# Designing a minibinder for a charged protein surface

How can a small protein grip a surface where arginines and acidic side chains crowd around a few hydrophobic ones? Charged groups are comfortable in water, so a binder that covers them must offer something in return. This is the problem posed by our target, a bacterial DUF5615 domain-containing protein. All structures and binding effects here are computed, not measured, and may be mistaken.

Target sequence: MRIKLDENLPAQLRSLFTESGHDAETVVDEGLGGASDVEVAAVCIGEERVLVTQDLDFSDIRTYPPAEHFGIVVFRLSTGARDAVLEVASILMERLDEASPRGQLWIVEGSRIRIRE

Starting binder, 76 residues: QNRIIMTAEEIEEARPLFREAARRRGSSLEAMDRIIDGMKEYAAAGIKVEVDFSDPGQLYYNVWDAVFDAEEAAAQ

Folding the sequences together gives this model.
Amino acid sequence: MRIKLDENLPAQLRSLFTESGHDAETVVDEGLGGASDVEVAAVCIGEERVLVTQDLDFSDIRTYPPAEHFGIVVFRLSTGARDAVLEVASILMERLDEASPRGQLWIVEGSRIRIRE
Amino acid sequence: QNRIIMTAEEIEEARPLFREAARRRGSSLEAMDRIIDGMKEYAAAGIKVEVDFSDPGQLYYNVWDAVFDAEEAAAQ
């Protein structure tokens, strides 16, 4: 799956995605560090990539209509600590192997994933 | 606990509190204002908007819970 990782995610997460067979890159790798949320989302749409982020602002389906993007996955954890994100990453990767988030918003809350379309 | 089913007017009255919660979490105030306007629209349409005010440190996340729940209800 083609994935764009937002700049606030642990660096090890990219390795986990690529080791699981995904085409993952970061917004920093494309010189988008410091870009606005709207700019990042537009790039993901243009590159046909799933956006993975910890920024709940991307959960606003009025600003980011699910039908207009290839998937937005938002980690909503009680802590944004590296270990918390990595702990749930394997659950997320299993779900991505089973279903595409295209046209959907996924809110990852530990072992649970809320899906909006 | 302090879970409140809110009217559109009550949501508007709480706007400064929601904005401060967003600011403390580093979220865009403009994004939170759009979320607040959306919650008011749901409430005005008769869709339950229930916000948990029990823990001020969790208010930002509890606002999003209320939004997600309202969106699910509106889709039914």
């Amino acid at each position: 799956m083609r994935i764009k990782l937002d700049e606030n995610l642990p660096a090890q997460l990219r390795s986990l995605f690529t080791e699981s067979g995904h085409d993952a890159e970061t917004v920093v790798d494309e010189g988008l560090g410091g870009a606005s949320d709207v700019e990042v989302a537009a790039v993901c749409i243009g590159e046909e990539r799933v956006l993975v982020t910890q920024d709940l602002d991307f959960s606003d389906i009025r600003t980011y209509p699910p039908a207009e993007h290839f998937g937005i996955v938002v980690f909503r954890l009680s802590t944004g600590a590296r270990d918390a994100v990595l702990e749930v990453a394997s659950i997320l990767m299993e779900r991505l192997d089973e279903a595409s988030p295209r046209g959907q918003l996924w809110i990852v809350e530990g072992s649970r994933i809320r899906i909006r379309e | 606990q302090n879970r409140i089913i809110m009217t559109a007017e009550e949501i508007e009255e709480a706007r400064p509190l929601f904005r401060e919660a967003a600011r403390r979490r580093g979220s865009s105030l403009e994004a939170m204002d759009r979320i607040i306007d959306g919650m008011k629209e749901y409430a005005a349409a008769g869709i339950k908007v229930e916000v948990d005010f029990s823990d001020p440190g969790q208010l930002y996340y509890n606002v999003w819970d209320a939004v997600f729940d309202a969106e699910e209800a509106a889709a039914q």

The binder meets the target with its second and third helices and the loop before helix 2. Each design changes the running best and is compared with it, beginning with the starting binder.

## 1. R34N + Y61L

Binder Arg34, in helix 2, forms a salt bridge with target Asp60 and a hydrogen bond with Thr63. Binder Tyr61, in helix 3, rests against target Leu56 and has a backbone hydrogen bond with Arg76. What happens when they become asparagine and leucine?

Result: The modelled interface improves, and this becomes the running best. Asn34 only grazes its neighbours, Leu61 lies against target Arg76, and binder Phe68 gains contact with target Leu56. Repacking may outweigh the lost polar bonds, but neither change can be credited alone.

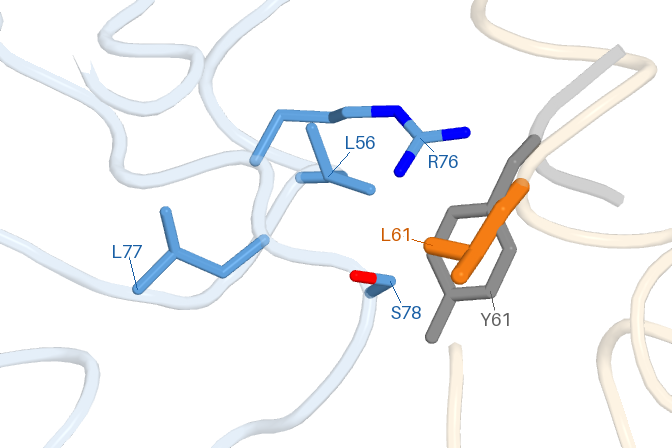
Y61L near target Leu56, Arg76, Leu77 and Ser78, with the old side chain gray, the new one orange and target residues blue. Each close-up shows one of several predicted models, with close polar atoms joined by dashes; the text goes by what most predictions agree on, which may be fewer bonds.

## 2. E72M

Binder Glu72, in helix 3, forms salt bridges with target Arg112, Arg114 and Arg116. How does a flexible, uncharged methionine compare?

Result: A predicted loss. Met72 merely brushes Arg114, and binder Phe68 loses its backbone hydrogen bond with Arg116. The arginine cluster probably favors a negative partner.

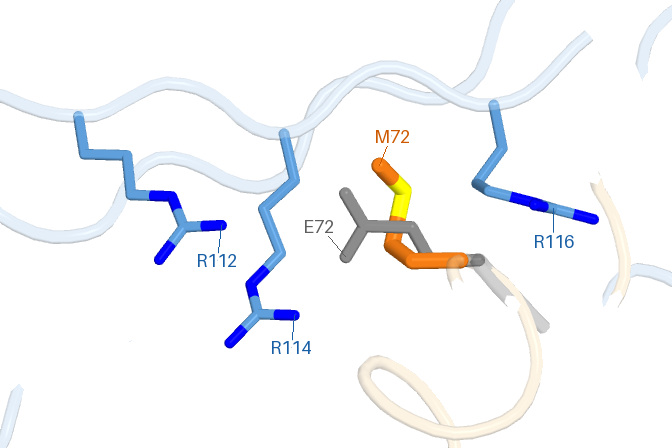
E72M beside target Arg112, Arg114 and Arg116.

## 3. D69Y

Binder Asp69, in helix 3, pairs with target Arg114. What does tyrosine do here?

Result: The design is expected to be a weaker binder. Tyr69 lies against Arg114 and hydrogen-bonds to it, which apparently does not repay the lost salt bridge.

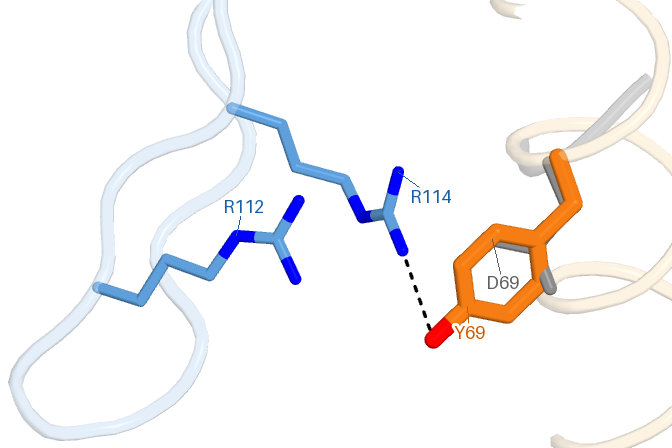
D69Y beside target Arg112 and Arg114.

## 4. E41Q + L61Q

Binder Glu41, in helix 2, forms a salt bridge with target Arg62, while binder Leu61 touches target Arg76. What if both become glutamine?

Result: Predicted binding is about the same, and the running best stays. Gln41 has little contact with Arg62, while Gln61 hydrogen-bonds with Arg76. The effects may cancel, or both may be small.

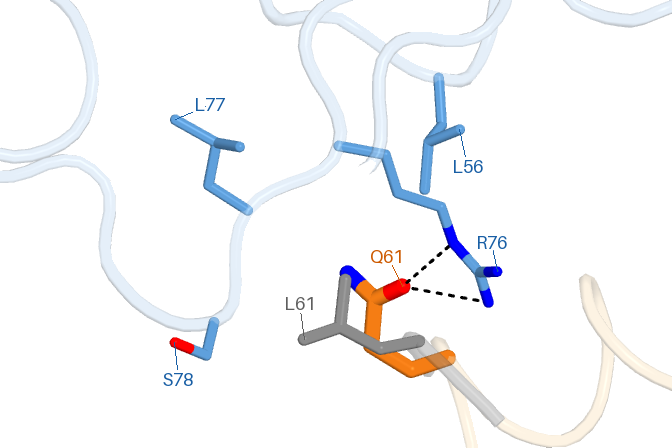
L61Q near target Leu56, Arg76, Leu77 and Ser78.

## 5. S27D

Binder Ser27, in the loop, hydrogen-bonds to target Asp57. How does aspartate fare in its place?

Result: The modelled interface deteriorates sharply. Asp27 brings a negative charge close to target Asp55 and Asp57, so repulsion likely replaces a favorable hydrogen bond.

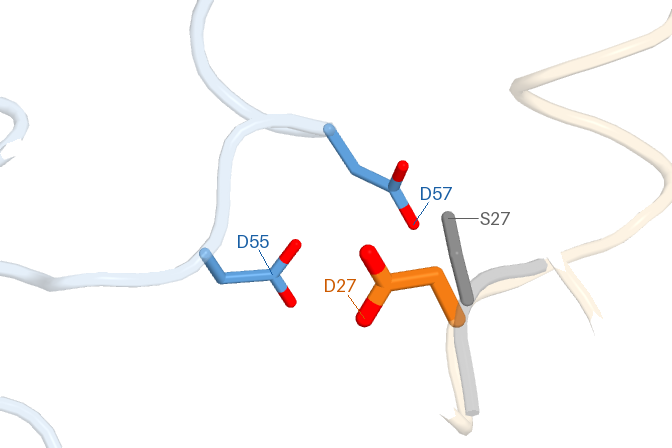
S27D beside target Asp55 and Asp57.

## 6. E72V

Binder Glu72 pairs with target Arg112, Arg114 and Arg116. What follows from placing a compact valine there?

Result: A weaker binder is expected. Val72 scarcely reaches Arg116, and binder Phe68 loses its contacts with target Leu56 and Arg116. As with methionine, the missing charge is the likely cause.

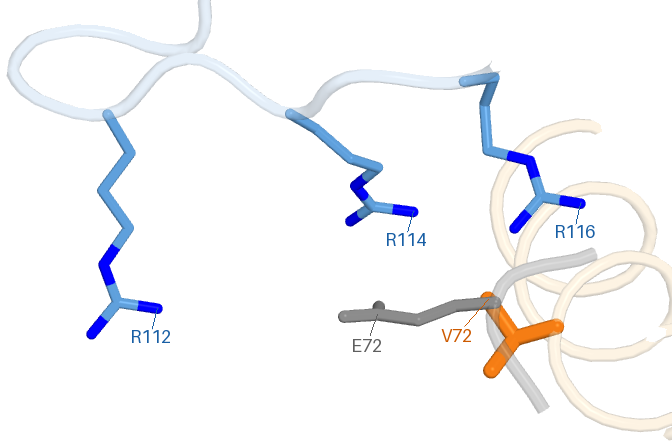
E72V beside target Arg112, Arg114 and Arg116.

## 7. E41R + F68L

Binder Glu41 pairs with target Arg62. Binder Phe68, in helix 3, nestles among target Leu56, Ser59, Ile107 and Arg114. What comes of reversing the charge and exchanging the ring for leucine?

Result: A large predicted loss. Arg41 sits near the similarly charged Arg62. Leu68 touches target Ile107, Arg114 and Arg116, but no longer Leu56 or Ser59. Repulsion and poorer packing could both contribute, and this design cannot separate them.

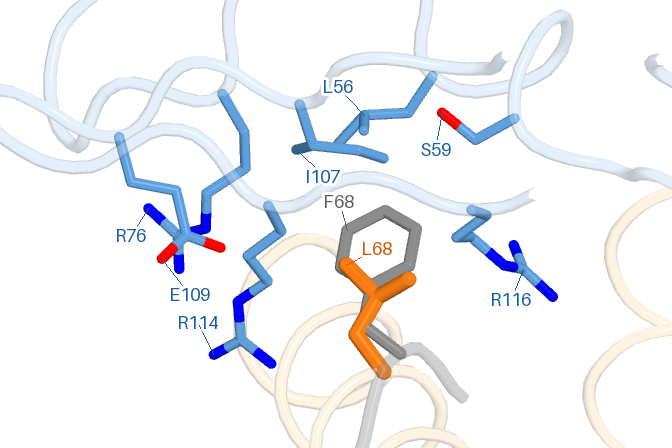
F68L among target Leu56, Ser59, Arg76, Ile107, Glu109, Arg114 and Arg116.

## 8. L61I

Binder Leu61 rests against target Arg76. Does its isomer, isoleucine, behave differently?

Result: The design is expected to be a much weaker binder. Ile61 still touches Arg76, so the contacts do not explain this. One possibility is that branching next to the backbone, absent in tyrosine, leucine and glutamine, fits this helical position poorly.

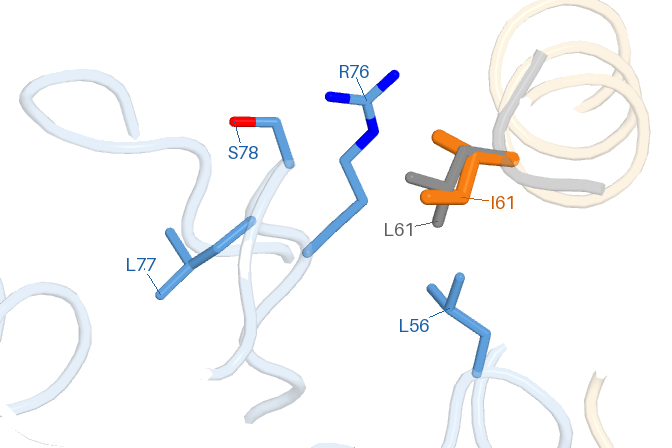
L61I near target Leu56, Arg76, Leu77 and Ser78.

## 9. D65W

Binder Asp65, in helix 3, forms a salt bridge with target Arg76 but also lies near the negative target Glu109. What does tryptophan make of this mixed setting?

Result: The predicted loss is large. The binder cannot be placed reliably on the target, so its new contacts are unknown. Removing the salt bridge and adding bulk are both plausible causes.

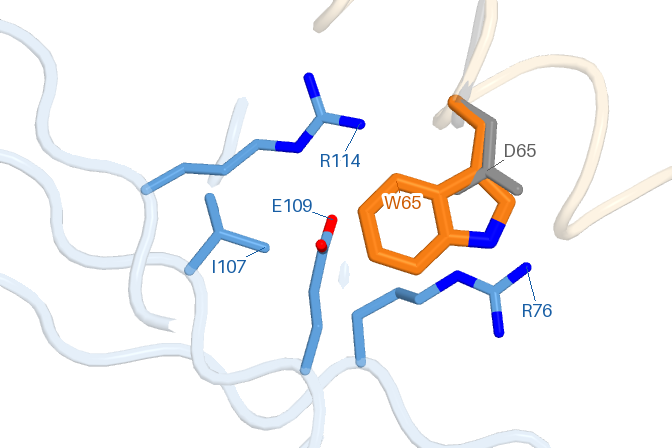
D65W laid onto the earlier design's pose, near target Arg76, Ile107, Glu109 and Arg114.

## 10. F68D

The ring of binder Phe68 contacts target Leu56, Ser59, Ile107 and Arg114. With arginines nearby, how does aspartate compare?

Result: The modelled interface deteriorates greatly. Asp68 forms salt bridges with target Arg76 and Arg114, but approaches Glu109 and gives up the packing against Leu56, Ser59 and Ile107. Filling this partly hydrophobic patch seems to matter more than adding charge pairs.

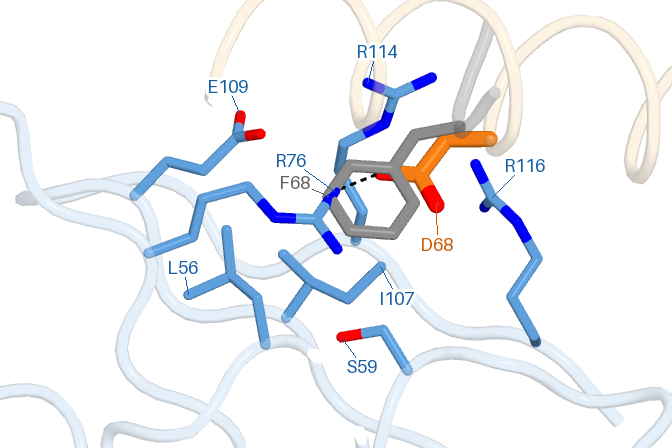
F68D among target Leu56, Ser59, Arg76, Ile107, Glu109, Arg114 and Arg116.

## 11. E72D

Binder Glu72 engages target Arg112, Arg114 and Arg116. What if the acid is one carbon shorter?

Result: A predicted gain, and E72D joins R34N + Y61L in the running best. Asp72 has the same salt-bridge partners, so the contacts offer no clear explanation. A shorter side chain may give up less freedom of movement on binding.

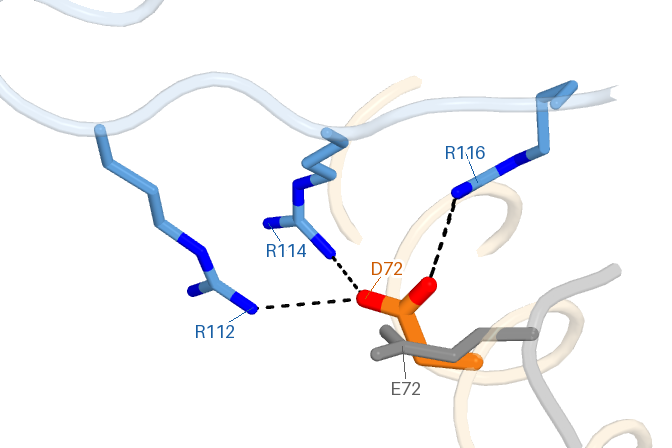
E72D beside target Arg112, Arg114 and Arg116.

## 12. E10Q

Binder Glu10, in helix 1, makes no lasting contact with the target. Does neutralizing it matter?

Result: The modelled interface is essentially unchanged, and the change is not kept. Gln10 also lacks a regular partner, suggesting that this charge contributes little.

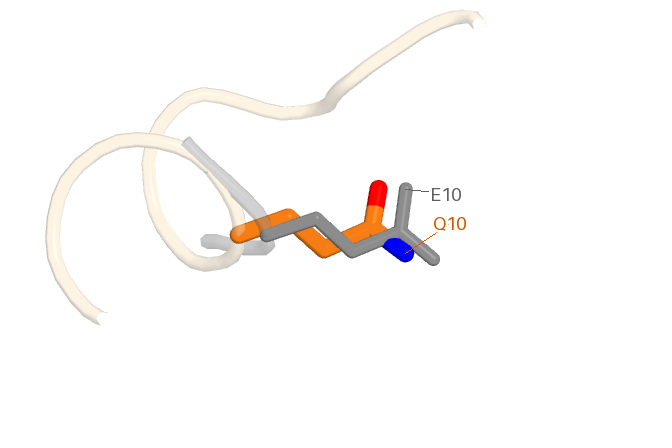
E10Q, with no target residue close enough to draw.

## 13. D72I

Binder Asp72 now pairs with target Arg112, Arg114 and Arg116. What is the effect of isoleucine?

Result: A far weaker binder is expected. Ile72 only skims Arg114, and the backbone hydrogen bond between binder Phe68 and target Arg116 disappears. The lost salt bridges again seem responsible.

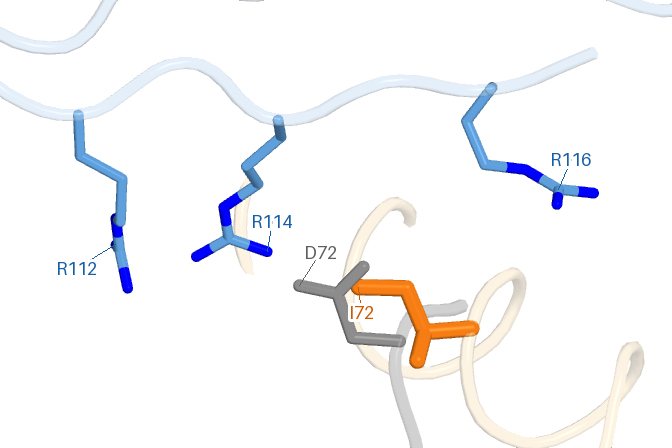
D72I beside target Arg112, Arg114 and Arg116.

## 14. N34R + D72W

Binder Asn34 lightly touches target Asp60, Arg62 and Thr63, while binder Asp72 pairs with the arginine cluster. What happens when Arg34 returns alongside a tryptophan at 72?

Result: A large predicted loss. Arg34 regains its bonds to Asp60 and Thr63, but Trp72 makes only glancing contact with target Ile115. The other uncharged replacements at 72 point to the missing acid, although neither change is isolated here.

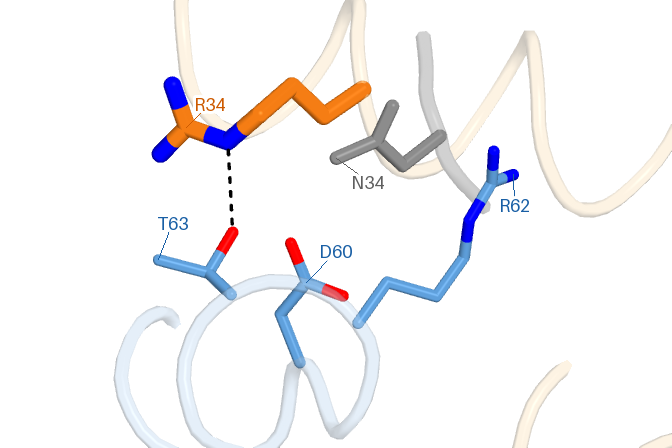
N34R beside target Asp60, Arg62 and Thr63.

## 15. E71D

Binder Glu71, in helix 3, forms a salt bridge with target Arg116. What does shortening it do?

Result: The design is expected to be a stronger binder and becomes the running best. Asp71 lies against target Ile61 and Arg116 and pairs with target Arg62, which gains a hydrogen bond with binder Tyr42 and loses its salt bridge with binder Glu41. Binder Asp72 lets go of target Arg112, and binder Phe68 loses its backbone bond with Arg116. The new network around Arg62 presumably outweighs these losses.

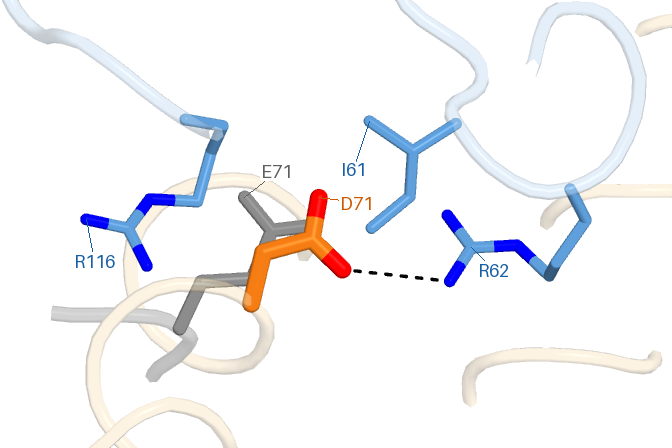
E71D beside target Ile61, Arg62 and Arg116.

## 16. D69N

Binder Asp69 forms a salt bridge with target Arg114. How does asparagine, similar in shape but neutral, compare?

Result: The modelled interface deteriorates. Asn69 holds Arg114 by a hydrogen bond alone. Together with the tyrosine design, this suggests that the charge itself matters.

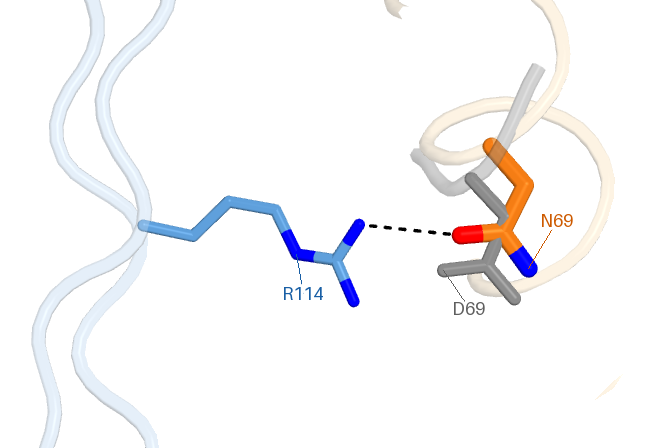
D69N beside target Arg114.

## 17. F68W

Binder Phe68 sits against target Leu56, Ser59, Ile107 and Arg114. What does a larger aromatic side chain do?

Result: Predicted binding holds roughly level, so Phe68 stays. Trp68 keeps those contacts, reaches target Arg76 and hydrogen-bonds to Ser59. The patch appears to accept either aromatic, with no evident benefit from the extra contacts.

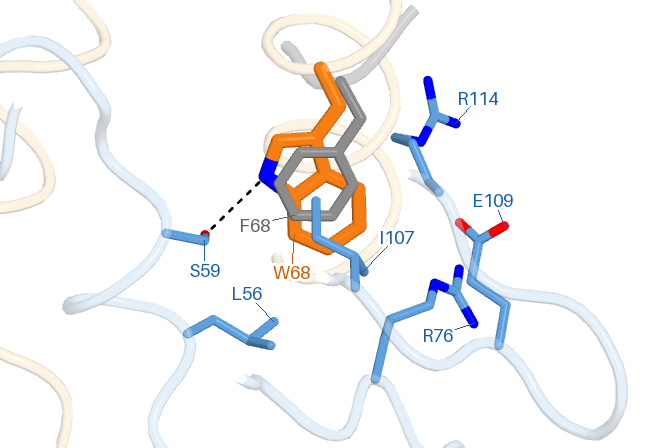
F68W among target Leu56, Ser59, Arg76, Ile107, Glu109 and Arg114.

## 18. S28L

Binder Ser28, in the loop, has a backbone hydrogen bond with target Asp57. Does switching its side chain to leucine matter?

Result: A predicted loss. The backbone bond survives, but binder Phe68 loses contact with target Leu56. The local contacts do not explain the outcome, though leucine may alter the loop and shift how the binder sits.

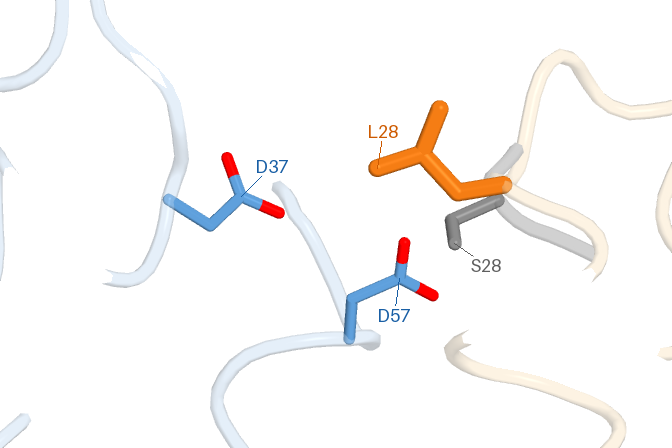
S28L near target Asp37 and Asp57.

## What this target wants from a binder

The best overall is design 15, which carries R34N + Y61L + E71D + E72D. It is expected to be a much stronger binder than the start, and its interface is modelled with confidence.

Final sequence: QNRIIMTAEEIEEARPLFREAARRRGSSLEAMDNIIDGMKEYAAAGIKVEVDFSDPGQLYLNVWDAVFDADDAAAQ

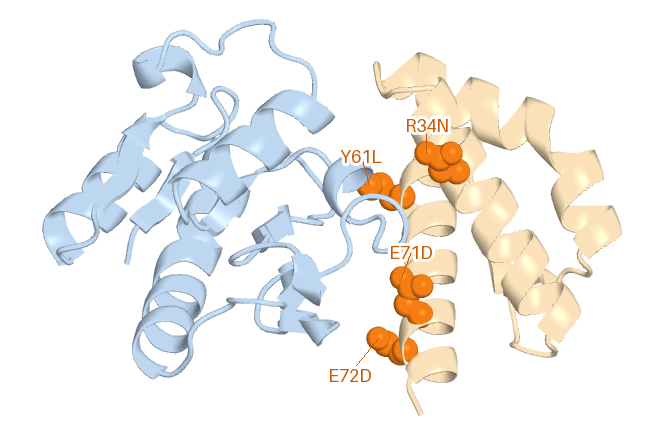
The final complex, with the target pale blue, the binder pale orange and side chains that differ from the start as orange spheres.

The predictions favor an aromatic centre on helix 3, bordered by acids. Binder Trp64, never varied, covers target Leu56, Asp57, Ser59 and Asp60. Binder position 68 does best with phenylalanine or tryptophan reaching across target Leu56 and Ile107.

Around that centre, they favor aspartates facing the target's arginines: binder Asp65 with Arg76, Asp69 with Arg114, Asp71 with Arg62, and Asp72 with Arg114 and Arg116. At 71 and 72, aspartate is preferred even to glutamate. Serines suit binder positions 27 and 28, beside target Asp57. Binder Asn34 and Leu61 are favored as a pair, with their separate contributions unknown.

The predictions argue against uncharged replacements at 69 or 72, tryptophan at 65, isoleucine at 61 and leucine at 28. They also favor negative charge only in particular places: an acid is best avoided at 27, where it faces the target's own acids, and at 68, where it displaces aromatic packing.